The starting design was a helical minibinder of 63 residues, modelled against coatomer subunit zeta-3 from a grass (Poaceae). All structures and outcomes described here were computed, and none was confirmed by experiment.

Target sequence: MESCPSVKNILVLDSEGKRVAVKYYSDDWPSLSSKQAFEKSVFAKTQKTSARTEAEIVMFDSYFVVYKFIQDLHFFVTGGDEENELILASVLQGFSEAIDYLLRNKVHRRAALENLDLIFLCLDEVVDGGIVLETDAKAILEKVSGHGLEGSGSLTEQKLSSALATAREHFARSIFS

Starting binder sequence: NSSEELVEVFKRSLEEAAKSGDVSRTELIIMFGIMLQFLFESGKASDEDIDEVFDVFQEIVNQ

The binder's second helix formed the middle of the interface. Its Ile29, Phe32, Leu36 and Phe40 lay along the target's helical stretch from Arg110 to Leu121, while its Ile30, Met31, Ile34 and Phe38 faced target residues from Leu160 to Ile175. The first helix rested against target His170, Phe171 and Ser174. The third covered target Phe120 and hydrogen-bonded to the backbone of the strand from Val22 to Tyr24. Each round placed substitutions in the best binder so far, called the reference.

In round 1, threonine in place of Val9 and leucine in place of Phe38 were expected to leave affinity intact. The pose shifted, position 9 left target Ser174, and the smaller Leu38 gave up target Phe171 and Ile175. Both new side chains only grazed the target, suggesting that the old contacts were dispensable. The starting design remained the reference.

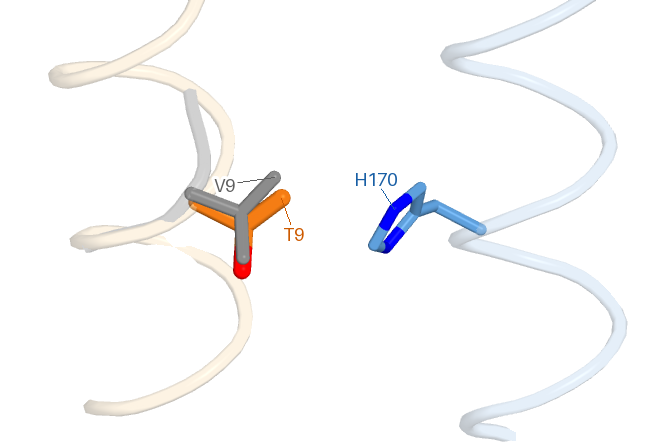
Threonine in place of Val9 near target His170, with the old binder laid onto the new pose; in close-ups the old side chain is gray, the new one orange and target residues blue. Each close-up shows one of several predicted models, with close polar atoms joined by dashes; a bond that most other predictions lack is treated as absent in the text.

In round 2, histidine in place of Phe32 conferred diminished predicted binding and was dropped. Phe32 had lain against target Leu116, whereas the variant could not be placed reliably. A polar ring was probably a poor partner for that leucine.

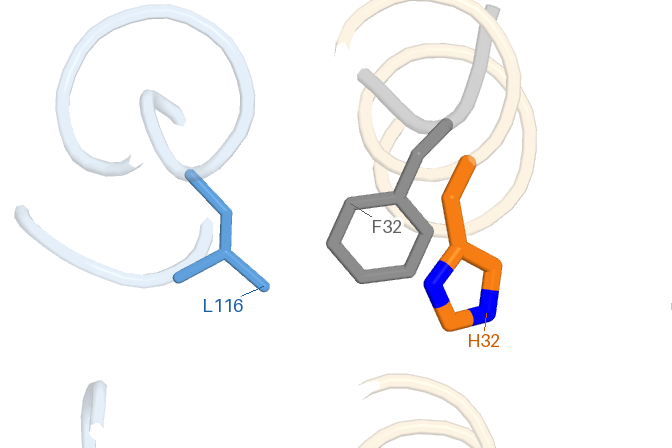
Histidine in place of Phe32, with target Leu116.

Round 3 tested histidine in place of Phe10, a probable wash in the prediction, and the reference stood. The new ring kept target Phe171 but lost Ser174, and binder Met31 parted from target His170. This position apparently tolerated a smaller, more polar ring.

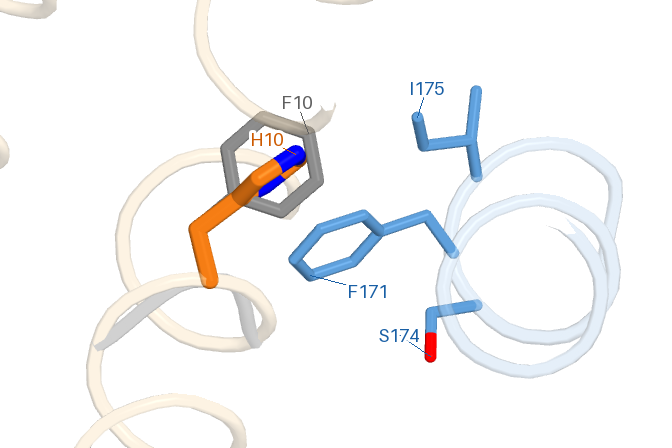
Histidine in place of Phe10, with target Phe171, Ser174 and Ile175.

For phenylalanine in place of Met31 and methionine in place of Asn62, in round 4, computed binding was steady, and neither was kept. In a shifted pose, Phe31 exchanged target His170 for Leu164 while retaining Ala167. Met62 still touched target Lys23 but lost the asparagine's hydrogen bonds to the backbone of Val22 and Tyr24. New contacts, including one between binder Asp51 and target Arg19, may have offset the losses.

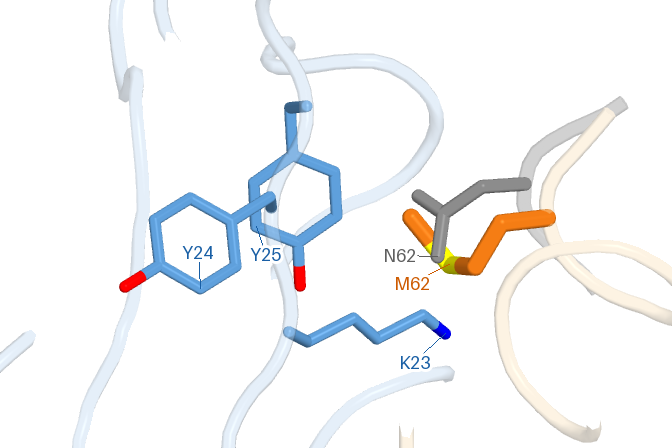
Methionine in place of Asn62, with target Lys23, Tyr24 and Tyr25 and the old binder laid onto the new pose.

In round 5, phenylalanine in place of Ile29 and lysine in place of Phe40 likely made the binder neither tighter nor looser, leaving the reference unchanged. Phe29 kept target Asp117 and Phe120 and traded Leu121 for Leu116. Lys40 abandoned the phenylalanine's contacts with target Arg110, Leu113 and Glu114. Gains elsewhere, such as a salt bridge from binder Asp51 to target Lys18, may have compensated.

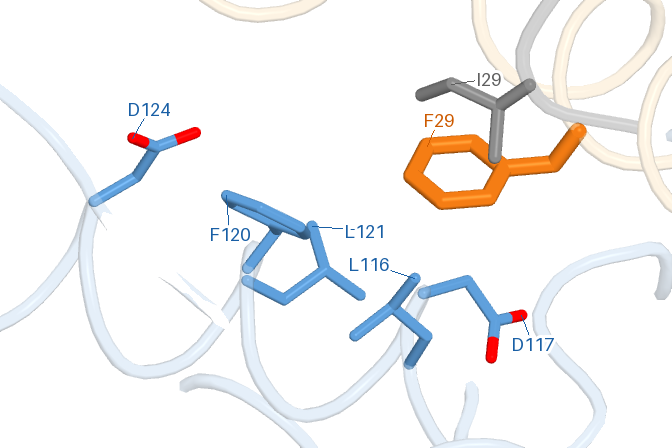
Phenylalanine in place of Ile29, with target Leu116, Asp117, Phe120, Leu121 and Asp124.

In round 6, leucine in place of Phe10 and methionine in place of Val61 were expected to raise affinity, and the pair entered the reference. Leu10 kept target Phe171 but not Ser174. Met61, like the valine, touched target Phe120 and made a backbone hydrogen bond to Lys23. Its longer, flexible side chain might have fitted the aromatic ring better, but the contacts neither explained the gain nor assigned it to one substitution.

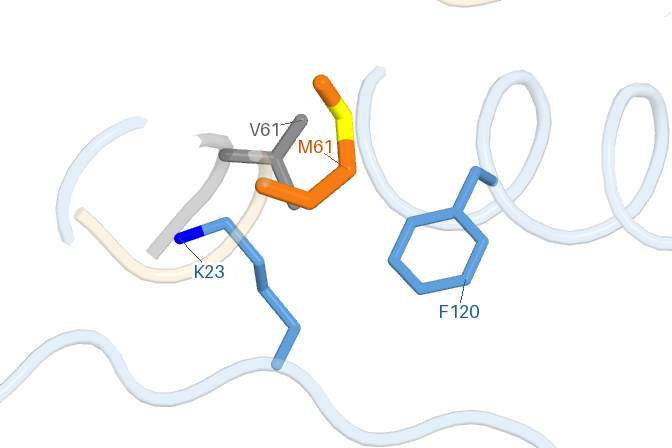
Methionine in place of Val61, with target Lys23 and Phe120.

In round 7, leucine in place of Met31 and glycine in place of Ile34 conferred improved predicted binding, and both were carried forward. Position 31 moved from target Ala167 to Leu160, while Gly34 relinquished Leu164 and Phe171. The binder resettled, its Val9 meeting target Ala167 and His170 and its Glu5 hydrogen-bonding to Ser174. Removing bulk may have allowed a better seating, although neither change was tested alone.

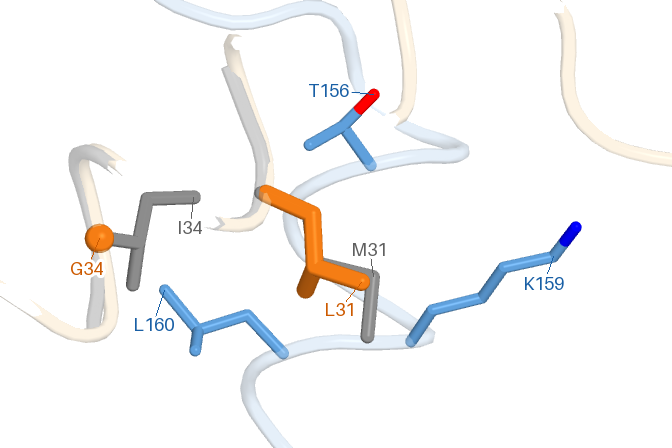
Leucine in place of Met31 and glycine in place of Ile34, with target Thr156, Lys159 and Leu160 and the old binder laid onto the new pose.

Round 8 combined phenylalanine in place of Met35 with arginine in place of Asn62, a probable large impairment of modelled binding, and was discarded. Met35 had only brushed target Leu160, whereas Phe35 pressed on Ala167 and Phe171. Arg62 traded the hydrogen bonds to the target strand for a salt bridge with target Asp27. The pose shifted, and binder Phe32 left target Leu116. Since round 4 had tolerated losing those hydrogen bonds, the added bulk or charge may have mattered more.

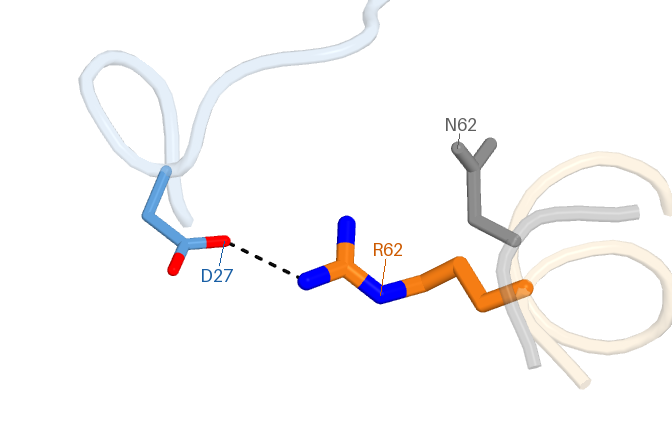
Arginine in place of Asn62, with target Asp27 and the old binder laid onto the new pose.

For tyrosine in place of both Ile29 and Phe54, in round 9, predicted binding was lower, and the reference stood. Tyr29 left target Asp117 and hydrogen-bonded to Lys23 and Asp124. Tyr54 moved from target Leu113 and Leu116 toward the strand, bonding to the backbone of Val20. The new polar contacts apparently did not repay the shifted pose and the loss of hydrophobic packing on those leucines.

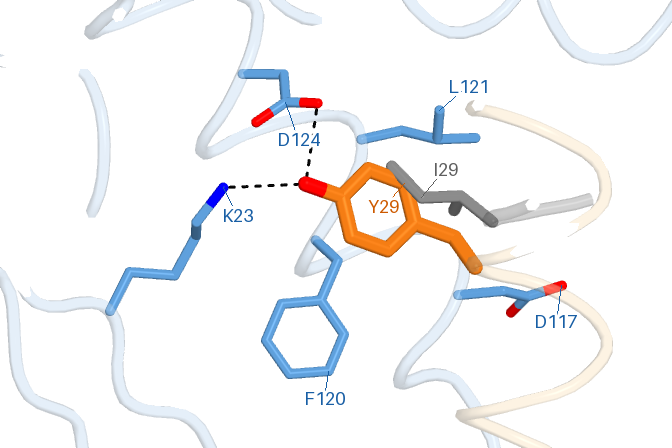
Tyrosine in place of Ile29, with target Lys23, Asp117, Phe120, Leu121 and Asp124.

In round 10, leucine in place of Phe40 likely made a looser binder and was not kept. The phenylalanine had spanned target Arg110, Leu113 and Glu114, but leucine reached only Glu114. The broad ring presumably covered this patch better, and here no new contacts appeared to offset its loss, unlike in round 5.

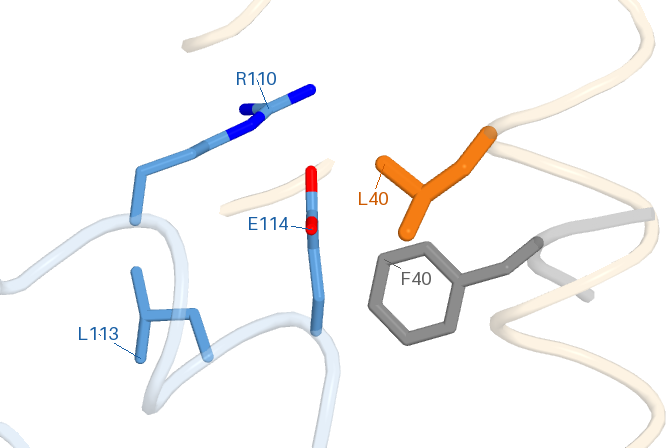
Leucine in place of Phe40, with target Arg110, Leu113 and Glu114.

In round 11, glutamate in place of Asp22 was expected to leave affinity intact and was not adopted. This loop residue went from grazing target Lys159 to having no lasting contact. As the pose shifted, the binder's first helix gained packing on target Phe171 and Ile175 but lost its hydrogen bond to Ser174, apparently an even exchange.

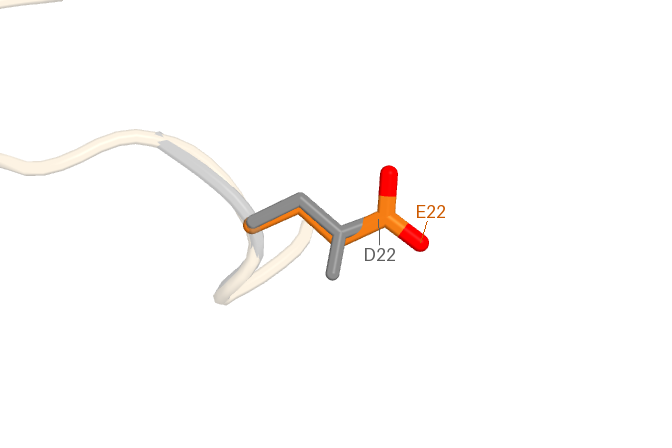
Glutamate in place of Asp22, with the old binder laid onto the new pose and no target residue near enough to draw.

In round 12, lysine in place of Ile29 and isoleucine in place of Lys44 conferred greatly diminished predicted binding, and both were dropped. No reliable pose emerged. Ile29 had nestled against target Asp117, Phe120 and Leu121, whereas Lys44, in a loop, had scarcely reached Phe171. A charge on the largely hydrophobic site of Ile29 was the likelier cause, though it was not isolated.

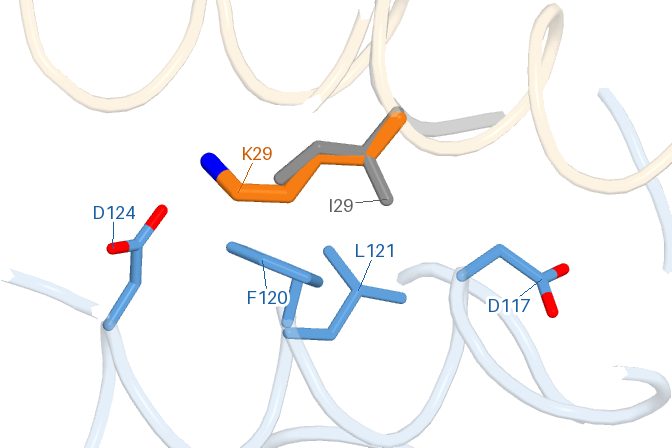
Lysine in place of Ile29, with target Asp117, Phe120, Leu121 and Asp124 and the variant laid onto the earlier pose.

Round 13 tested glutamine in place of Glu5 and valine in place of Glu59, a probable impairment in the prediction, and the reference stood. Gln5 lost the hydrogen bond to target Ser174, Val59 lost faint contacts with Arg19 and Leu32, and binder Val9 left target Ala167. A loosened first helix, or the removal of negative charge, may have contributed.

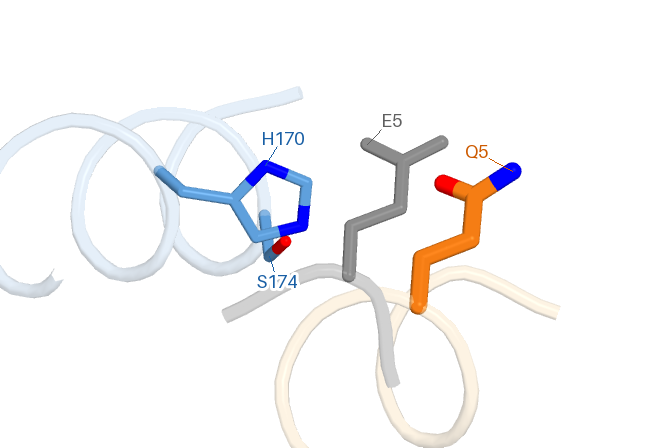
Glutamine in place of Glu5, with target His170 and Ser174.

For isoleucine in place of Glu5 and serine in place of Thr26, in round 14, computed binding was lower, and neither was kept. The hydrogen bond to target Ser174 disappeared again, and serine, lacking threonine's methyl group, largely withdrew from target His147. Either loss could have mattered, although round 11 had shed that bond without a net cost.

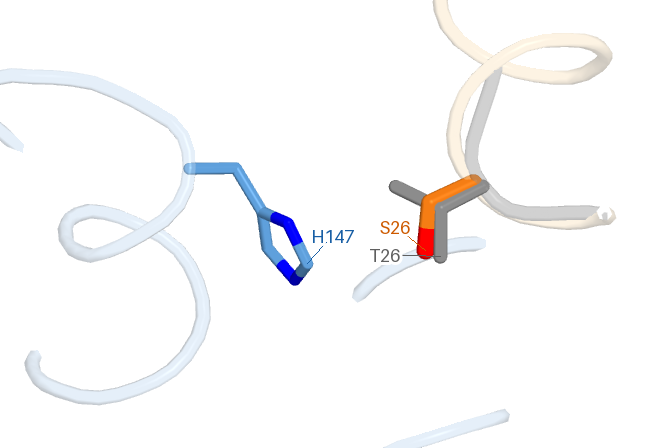
Serine in place of Thr26, with target His147 and the old binder laid onto the new pose.

In round 15, glutamate in place of Arg25 likely made a tighter binder, which became the reference. The arginine had sat close to the like charge of target Lys23, and glutamate turned that repulsion into a salt bridge. It also lay near the negative Asp124 of the target, so pairing with the lysine apparently counted for more.

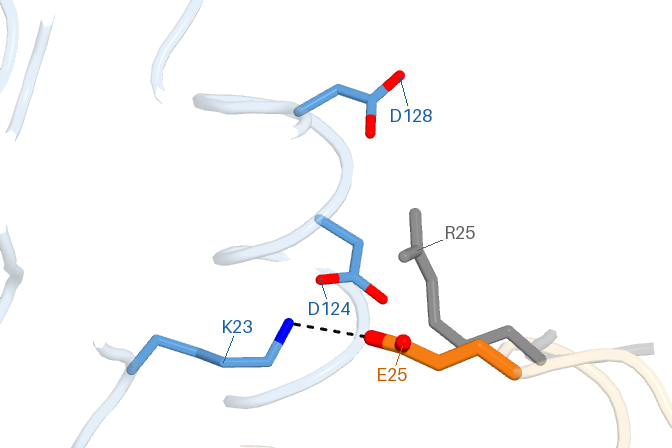
Glutamate in place of Arg25, with target Lys23, Asp124 and Asp128.

In round 16, valine in place of Phe32 and tyrosine in place of Gln58 were expected to lower affinity sharply and were discarded. Val32 lost target Asp117 and hardly reached Leu116, while Tyr58 preserved the glutamine's hydrogen bonds to the backbone of target Val20 and Val22. The pose shifted, separating binder Ile29 from target Leu121 and binder Met61 from target Phe120. Together with round 2, this pointed toward the loss of Phe32, without clearing the tyrosine.

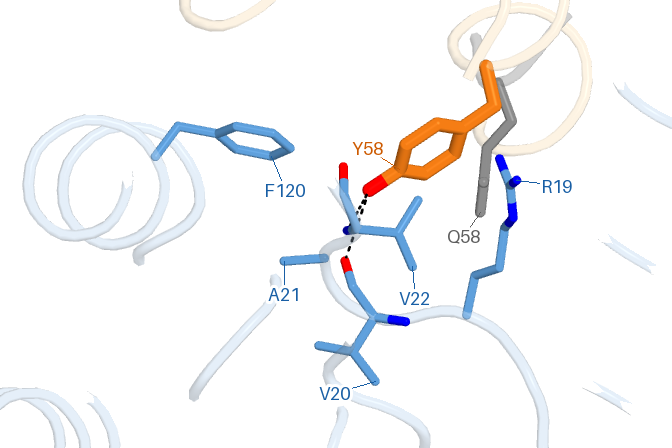
Tyrosine in place of Gln58, with target Arg19, Val20, Ala21, Val22 and Phe120 and the old binder laid onto the new pose.

In round 17, proline in place of Gly43 and leucine in place of Phe54 conferred improved predicted binding, and both entered the reference. Position 43 stayed clear of the target, Leu54 kept target Leu113 and Leu116, and binder Asp51 lost a salt bridge to target Arg109. The contacts did not account for the gain. Proline may have stiffened the loop, or leucine may have fitted the target leucines more comfortably.

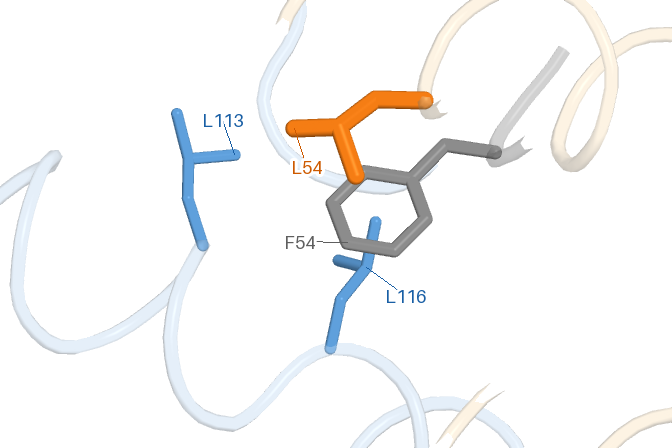
Leucine in place of Phe54, with target Leu113 and Leu116.

Round 18 paired arginine in place of Glu25 with leucine in place of Phe40, a probable large impairment of modelled binding, and was discarded. Arg25 formed a salt bridge with target Asp124 but again faced the positive Lys23. Leu40 retained the phenylalanine's partners in a shifted pose, while binder Phe32 and Leu36 left target Asp117 and binder Asp47 lost its salt bridge to target Arg110. Both substitutions went in directions disfavored singly in rounds 10 and 15, so both probably contributed.

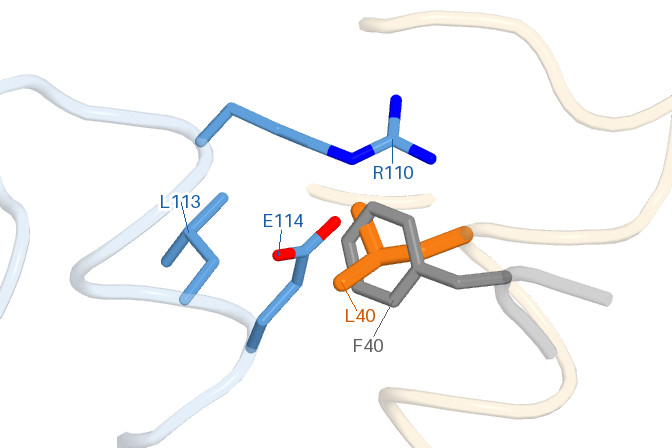
Leucine in place of Phe40, with target Arg110, Leu113 and Glu114.

The best design overall was that of round 17, carrying Leu10, Glu25, Leu31, Gly34, Pro43, Leu54 and Met61. It was predicted to bind far better than the starting design, and its interface was modelled with confidence.

Final binder sequence: NSSEELVEVLKRSLEEAAKSGDVSETELIILFGGMLQFLFESPKASDEDIDEVLDVFQEIMNQ

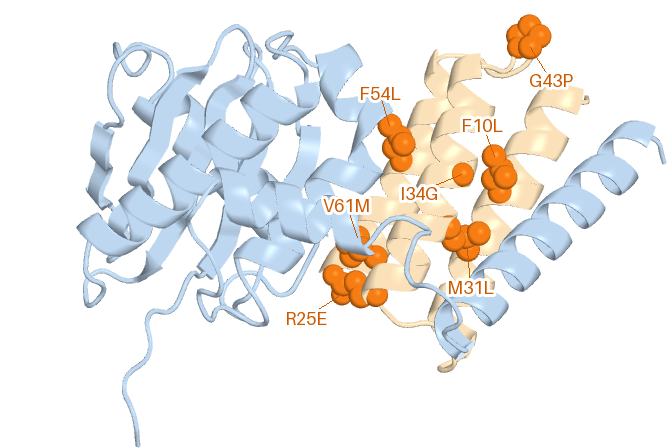
The final complex, with the target pale blue, the binder pale orange and side chains that differ from the start as orange spheres.

The predictions favored a hydrophobic core laid over target Leu113, Leu116, Phe120 and Leu121. In the binder this meant a nonpolar residue at 29, phenylalanine at 32 and 40, and aliphatic side chains at 36 and 54, with Phe57 and Met61 covering target Phe120. Toward target Leu160 and Leu164, they favored binder Leu31 combined with glycine at 34. Around this core, the best model placed binder Glu25 against target Lys23, binder Asp47 against target Arg110, and binder Gln58 and Asn62 along the backbone of the target strand. The preference for acid over base at 25 was shown by a single substitution, whereas the other gains came in pairs.

The predictions disfavored histidine at binder position 32, leucine at 40 and arginine at 25. With less certainty, because each came with a second change, they also argued against lysine or tyrosine at 29, valine at 32, phenylalanine at 35, tyrosine at 54 or 58, arginine at 62 and replacement of Glu5. New hydrogen bonds or salt bridges did not rescue variants that disturbed the hydrophobic core.